# Interface changes in a nanobody designed against Rhizobium RPC12/RpoP

The target was the DNA-directed RNA polymerase subunit RPC12/RpoP from Rhizobium.

Target sequence: MPEIHPFKRLRSWTLRTAQDQGQILVVRCDYCRVTYRYLPVDLLELCGDLTLDKVLDRFRCNRCGKKHYLNLKLHFPHGSEYGSLPVRRLKEVRTVAVPIWSEDVLR

Starting nanobody, numbered sequentially along the chain: QVKLQQSGGGLVQPGGSLRLSCAASESFSDVYRAGWYRQAPGNQRELVATITYGGSTNYADSVKGRFTISRDNAKNTVYLQMNNLEPGDTAVYYCNLIFVRSDFTLRQYWGQGTQVTVSS

This is the structural model for those sequences.
Amino acid sequence: MPEIHPFKRLRSWTLRTAQDQGQILVVRCDYCRVTYRYLPVDLLELCGDLTLDKVLDRFRCNRCGKKHYLNLKLHFPHGSEYGSLPVRRLKEVRTVAVPIWSEDVLR
Amino acid sequence: QVKLQQSGGGLVQPGGSLRLSCAASESFSDVYRAGWYRQAPGNQRELVATITYGGSTNYADSVKGRFTISRDNAKNTVYLQMNNLEPGDTAVYYCNLIFVRSDFTLRQYWGQGTQVTVSS
């Protein structure tokens, strides 16, 4: 039997895989000691399919605004958590036009 | 707690090269991703380069073709080879390691920073 390295499963873990397996994402800021929970379906809509390390890169703490205290965990909800576990939900995505200017001469 | 020891910074002229090192107090067998970030005065910390357990790399556009990230798992060390340095590369460089823990938690750790100064 070929030996399976413990990271091979995690190497392929993406938002799509987390959604397919019924997992949620748990993001914690160790400095502020706050925890936020997200559904893969919402993050897929916001940023597309990403590996979990790249997902972690997309977050800032809502309290301190920093990235470097954030950690990410995958959690498979238990039956007793349905109806009670708080999660953040994507309400809408807005786009903002940003003009870019250059100097030229009248032609 | 994982301890990260950075070395290799300094002062260099434009066009020069430096190699940054970051050694971890724990085995790289649990490191999912290693990376380098930098922060210039008055700016936020920005991503420079990452390398995953599988060897996949990612670079900021501003350093592509000039910087190379590598890892030596036997030495528990990540490197950043910086070639053709420009004054805009002047910053404090931080190594970052993301470890996988037993419950599939990604935990990250940071080095204390190494100054790189590019000036004529």

All structures and binding changes were predicted computationally, not observed in experiments.

## CDR3 and the neighbouring loops

The first mutant was D103Y+R107W, both in CDR3. Binder D103 had grazed target K73 and L74, while R107 had formed a salt bridge with target D30 and rested against N71. The pair was predicted to make the binder less potent than the parent sequence, which was retained. Y103 found no stable partner, and W107 kept only the N71 contact. The lost charge pair may have outweighed new contacts by binder Y32 and F104.

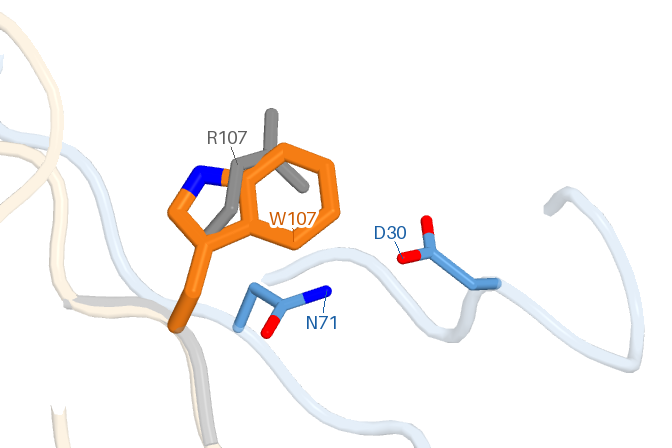
R107W beside target D30 and N71, with the old side chain in gray, the new one in orange and target residues in blue. Only one of the repeated predictions is pictured each time, with dashes for its possible hydrogen bonds; only those that persist from model to model count as bonds in the text.

R33Q+Q108Y replaced CDR1 R33, which had formed salt bridges with target D53 and D57, and CDR3 Q108, which had hydrogen-bonded to the target backbone at K67 and L70 and, through its own backbone, to N71. This mutant was expected to bind far worse. It could not be placed reliably on the target, perhaps because two polar anchors changed together.

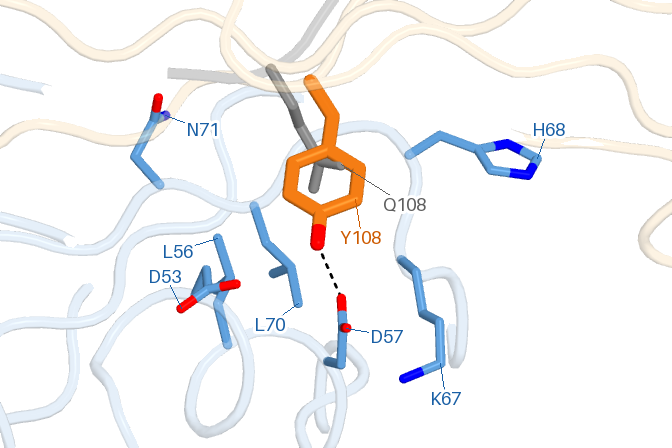
Q108Y with target K67, H68, L70 and N71.

R33F+L106Y altered the same arginine and CDR3 L106, which had lain against target L52 and L72 and shared a backbone hydrogen bond with L72. The computed consequence was a large loss of binding. No dependable geometry emerged, but phenylalanine cannot form salt bridges, and tyrosine may have fitted poorly between the target leucines.

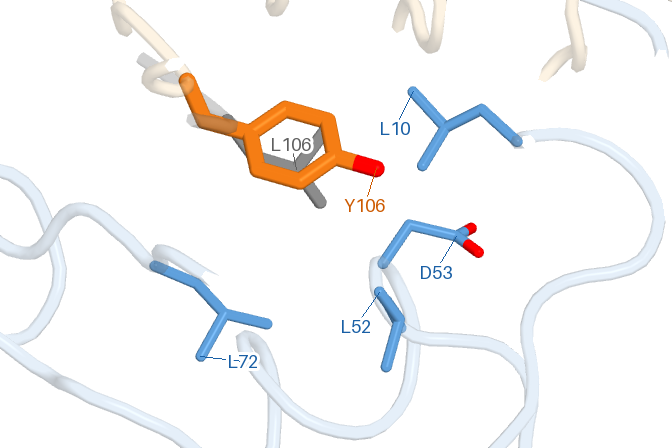
L106Y overlaid on the parent sequence's pose, near target L52 and L72.

S29K+Y53R+T105V+R107T spanned all three CDRs. Binder S29 had brushed target F7, Y53 had contacted H5, F7 and R11 with a hydrogen bond to H5, T105 had met K73, and R107 had paired with D30. Predicted binding was much lower. K29 made only marginal contact, R53 retained only F7, V105 still met K73, and T107 lost the salt bridge. Added positive charge near target R11 may also have been unfavorable.

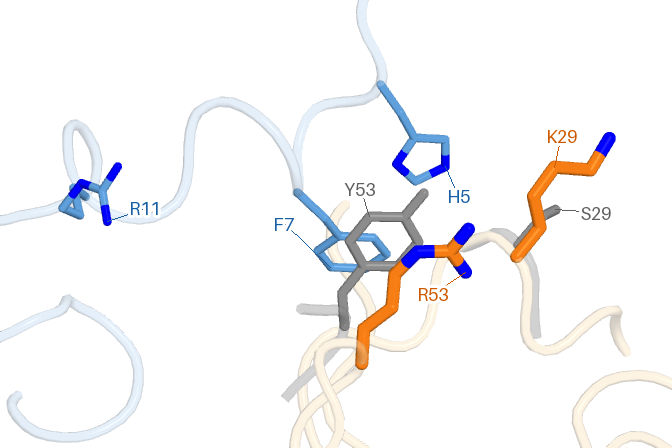
Y53R and S29K with target H5, F7 and R11.

D103E+Q108H changed the binder's light contact with target K73 and L74 and its hydrogen bonds to K67, L70 and N71. Carrying both, the binder was modelled as severely impaired. E103 gained a salt bridge with target R9, whereas H108 leaned on L56 without those hydrogen bonds. The new charge pair apparently could not compensate.

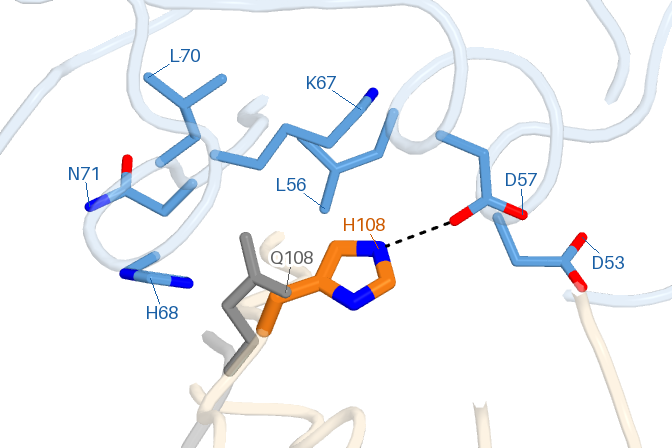
Q108H among target L56, K67, L70 and N71.

S29T+D30L+V100P+R107D replaced binder S29 and D30, both at the fringe of target F7, along with V100, which had contacted F7 and L10, and R107, the partner of the target's own D30. These changes were predicted to leave the binder far less potent. Its placement was uncertain. Proline could have distorted CDR3, and D107 could have repelled target D30.

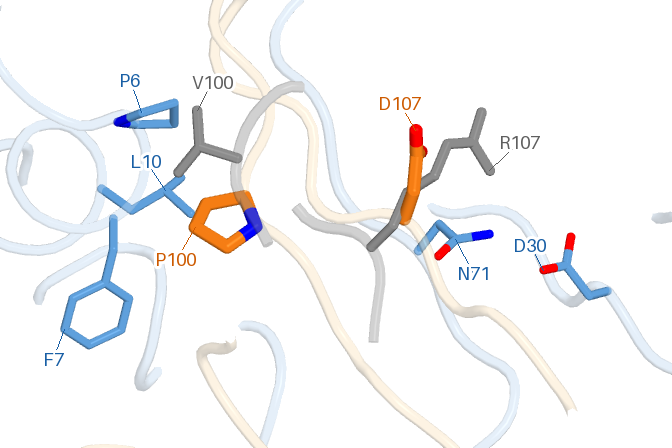
V100P and R107D with target F7, L10, D30 and N71.

## CDR1 and the acidic patch at target D53 and D57

R33I+Q108S exchanged the binder side chains that had engaged target D53 and D57 and the backbone of K67 and L70. The mutant was expected to bind worse. It adopted a different pose, with I33 against target G22, F76 and P77 and S108 hydrogen-bonded to G79 and G83. The original polar contacts had probably helped set the binder's orientation.

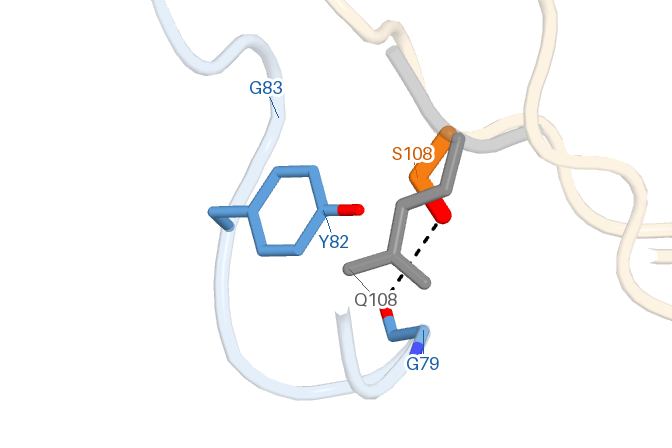
Q108S near target G79, Y82 and G83, with the earlier binder overlaid on the new pose.

V31A+R33I was confined to CDR1, where V31 had skimmed target F7 and R33 had bridged the two target aspartates. The predicted result was a large loss in complex formation. No reliable arrangement was found. Since V31 had made little contact, the missing positive charge seemed the likelier cause, although it was not tested alone.

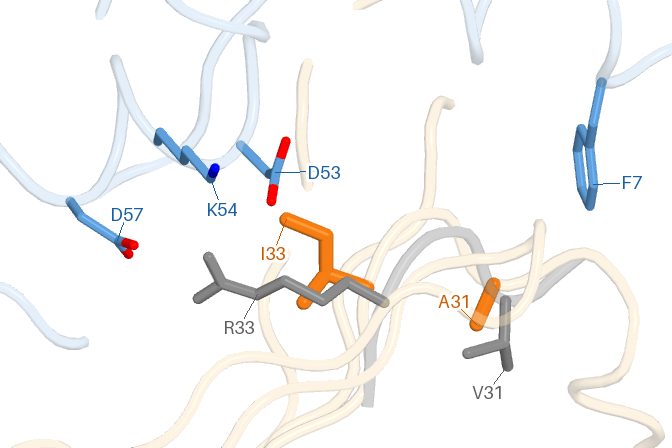
R33I and V31A overlaid on the parent sequence's pose, with target F7, D53 and D57.

R33Y+D103G+L106V+R107N replaced both salt-bridging binder arginines, the peripheral D103, and L106 beside target L52 and L72. Computed binding was much lower, and the complex was poorly defined. Losing the charge pairs while shortening a hydrophobic side chain plausibly removed too much support.

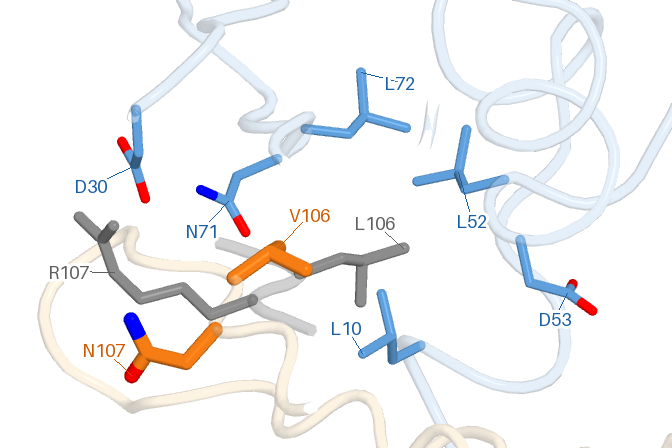
L106V and R107N overlaid on the parent sequence's pose, with target D30, L52, N71 and L72.

## Around the target helix at F7, L10 and R11

In Y32L+V100L+R107H+Q108N, binder Y32 had contacted target L10 and R11 and hydrogen-bonded to D53, V100 had met F7 and L10, and R107 and Q108 had held D30 and the K67–N71 stretch. With these changes, the binder was modelled as impaired. Both new leucines stayed in contact and H107 hydrogen-bonded to target N71, but the D30 salt bridge disappeared. N108 made only glancing contacts, possibly being too short to reach the target backbone.

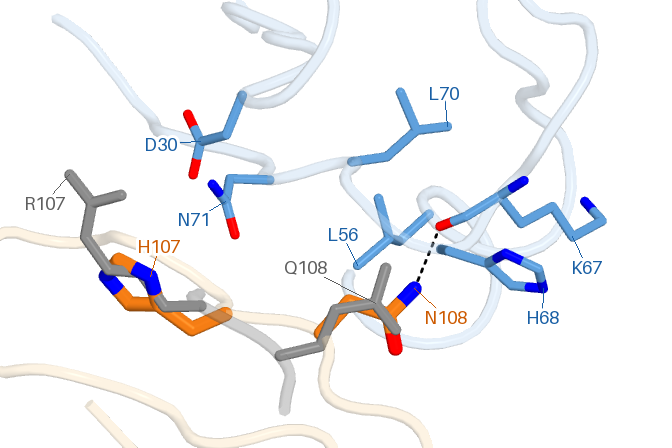
Q108N and R107H with target D30, K67, L70 and N71.

R33H+R107I replaced the binder arginines that had paired with target D53, D57 and D30. The combination was predicted to render the binder far less potent, and the starting design remained the parent sequence. No trustworthy pose resulted, consistent with largely neutral side chains being poor partners for the aspartates.

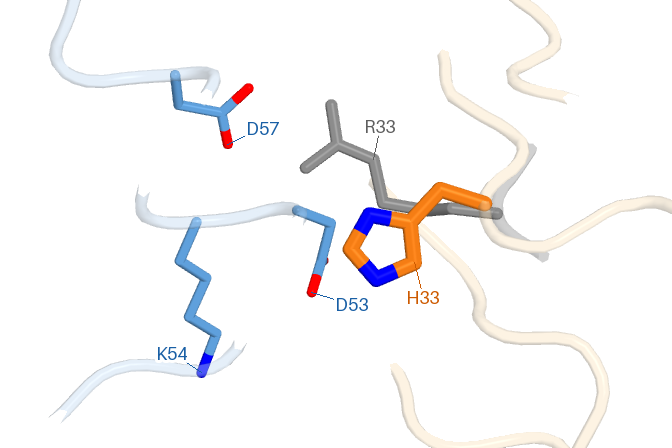
R33H overlaid on the parent sequence's pose, beside target D53, K54 and D57.

Y32I+R101Y changed binder Y32, which had touched target L10, R11 and D53, and R101, which had lacked a consistent partner. This mutant was expected to bind better and became the parent sequence. I32 contacted only target R11, and Y101 grazed L10, while binder F104 gained contacts with L10, L74 and F76. The changed residues' own contacts did not explain the gain, which may have come from CDR3 settling onto this hydrophobic surface.

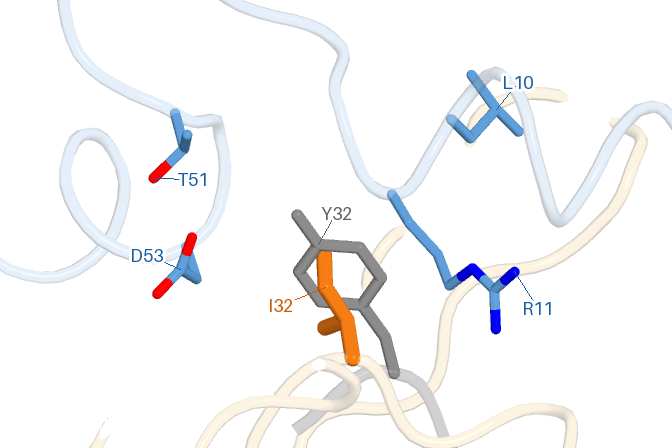
Y32I with target L10, R11 and D53.

Y53I+I98N followed. In the new parent sequence, Y53 had rested on target R11, and I98 had lightly touched D53 and L56. The computed effect was a loss of binding. I53 still reached R11, but N98 had no lasting contact, and target F7 met binder S102 in place of V100. These modest rearrangements gave no clear explanation.

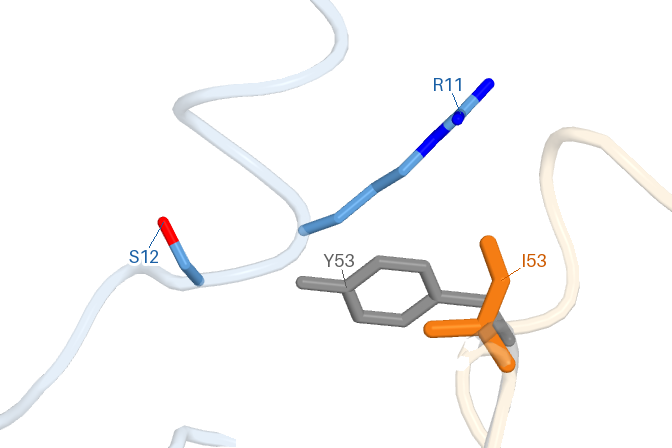
Y53I beside target R11 and S12.

## CDR3 between the target's N-terminus and strand

V100H+L106Y enlarged two aliphatic binder residues: V100, which had sat against target F7 and L10, and L106, against L52 and L72. Predicted binding fell sharply. H100 instead hydrogen-bonded to target R11. Y106 preserved the leucine's contacts, but binder F104 lost target F76 and Q108 lost H68. The bulkier, more polar rings may have disturbed the seating of CDR3.

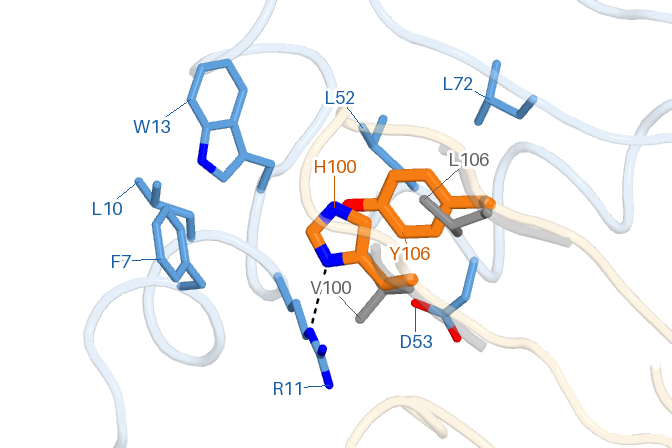
L106Y and V100H with target F7, L10, R11, L52 and L72.

In D30N+I32L+S102Y+F104N, binder D30 had contacted target F7, I32 had met R11, and S102 had lacked a stable partner. F104 had lain against target L10, W13, L74 and F76, with a backbone hydrogen bond to L74. Carrying all four, the binder was modelled as improved and became the parent sequence. N30 hydrogen-bonded to target H5, L32 reached F7 and R11, and Y102 covered E3, I4 and H5. N104 kept L10 and the backbone bond while adding a hydrogen bond to R9. Broader engagement of the target's N-terminus probably outweighed the lost aromatic contacts, though no single change could be credited.

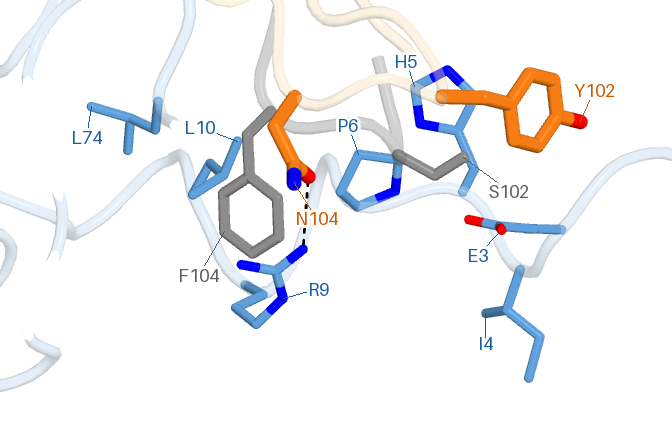
F104N and S102Y with target E3, I4, H5, R9, L10 and L74.

Y53F+Y102F removed the hydroxyls from binder Y53, which had contacted target F7 and R11, and Y102, which had spanned E3 to H5. The pair was predicted to leave the binder about equally potent and was not carried forward. F53 kept both partners, and F102 lay on target E3, H5 and P6, suggesting that the rings mattered more than the hydroxyls.

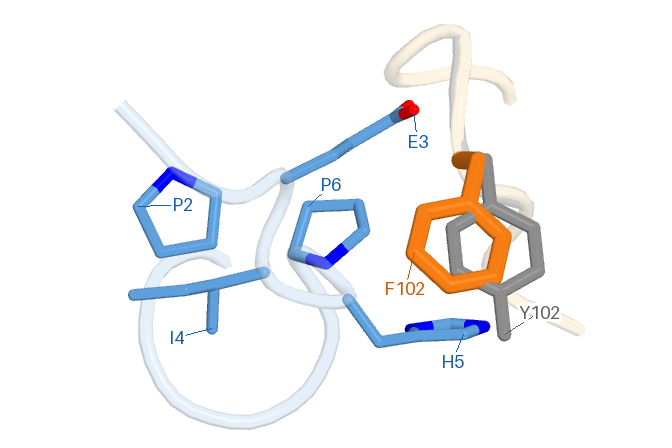
Y102F along target P2 to P6.

N30Y+D103H+L106F+R107K altered the binder's hydrogen bond to target H5, its slight contact with K73 and L74, its fit against L52 and L72, and its salt bridge with D30, respectively. The mutant was expected to bind far worse. Y30 lost H5, H103 stayed peripheral, and K107 formed no salt bridge despite its charge. F106 added target W13 and L74, but binder L32 and Y53 both lost R11. The extra hydrophobic contact apparently did not offset these losses.

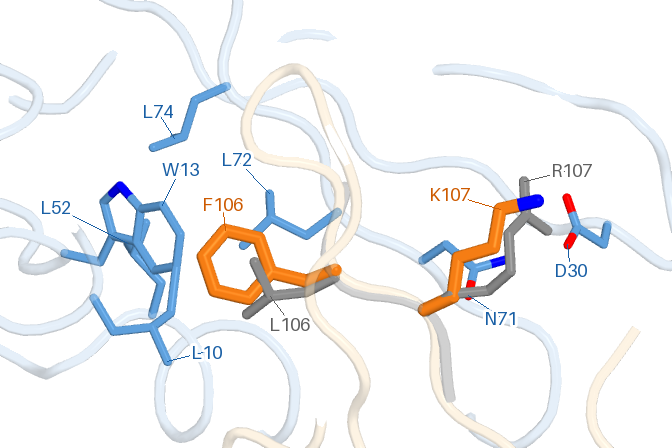
L106F and R107K with target W13, D30, L52, N71, L72 and L74.

R33K+V100N replaced binder R33, the partner of target D53 and D57, and V100, which had contacted H5, P6, F7 and L10 and bonded to H5 through its backbone. The computed consequence was a large loss of binding. K33 paired only with D53, N100 retained only F7, and binder N104 lost its bond to target R9. Lysine probably could not span both aspartates as arginine's broad guanidinium group had, and asparagine may have been too polar for the valine's site.

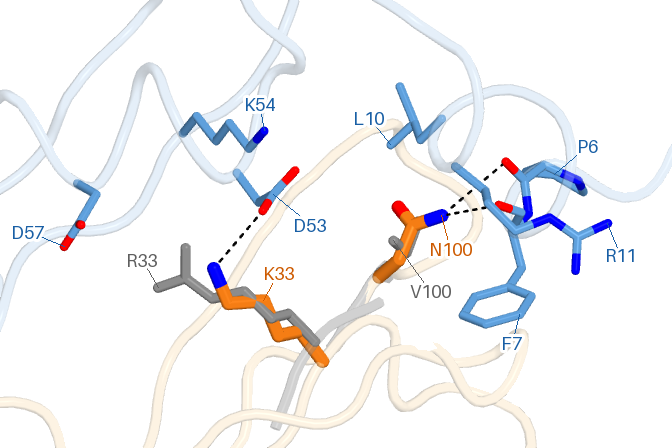
V100N and R33K with target P6, F7, L10, D53 and D57.

Y102M+R107Y exchanged the binder ring that had covered target E3, I4 and H5 and the arginine that had paired with D30. Predicted binding was much lower. The pose shifted: M102 met target F7, Y107 kept only N71, and binder L32 and Y53 lost F7. Releasing contacts at two separate sites may have let the binder slide.

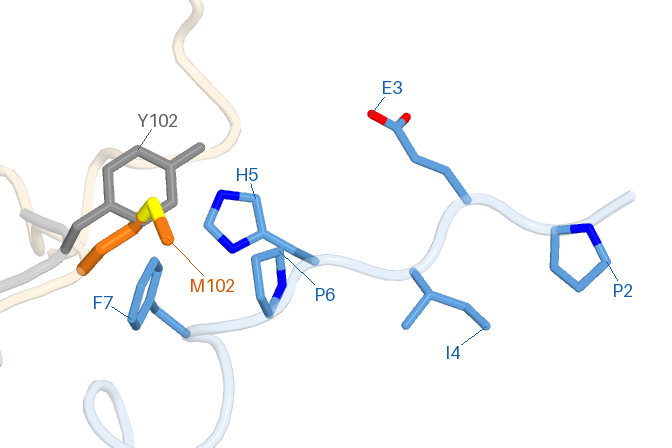
Y102M along target P2 to F7.

## The interface as a whole

The best design carried D30N+Y32L+R101Y+S102Y+F104N relative to the start. It was predicted to bind far better than the starting nanobody, with a confidently modelled interface.

Final sequence: QVKLQQSGGGLVQPGGSLRLSCAASESFSNVLRAGWYRQAPGNQRELVATITYGGSTNYADSVKGRFTISRDNAKNTVYLQMNNLEPGDTAVYYCNLIFVYYDNTLRQYWGQGTQVTVSS

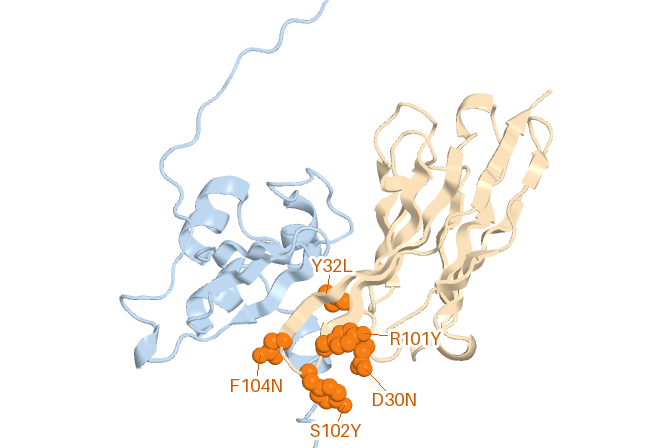
The final complex, with the target in pale blue, the binder in pale orange and side chains that differ from the start as orange spheres.

The predictions favored arginine at binder position 33 for target D53 and D57, arginine at 107 for target D30, and glutamine at 108 for the target backbone at K67 and L70. They also favored aliphatic side chains of the original size on the hydrophobic surfaces: binder V100 against target F7 and L10, and L106 against L52 and L72. Every mutant altering one of these five positions fared worse, although none was changed alone.

Predicted gains accompanied an aliphatic residue at binder position 32 and wider coverage of the target's N-terminus, with binder N30 bonding to H5, N104 bonding to R9, and an aromatic ring at 102. Tyrosine and phenylalanine served about equally at binder positions 53 and 102. The predictions argued against replacing either anchoring arginine, even with lysine, shortening Q108 or giving it a ring, and putting bulky or polar residues at 100 and 106.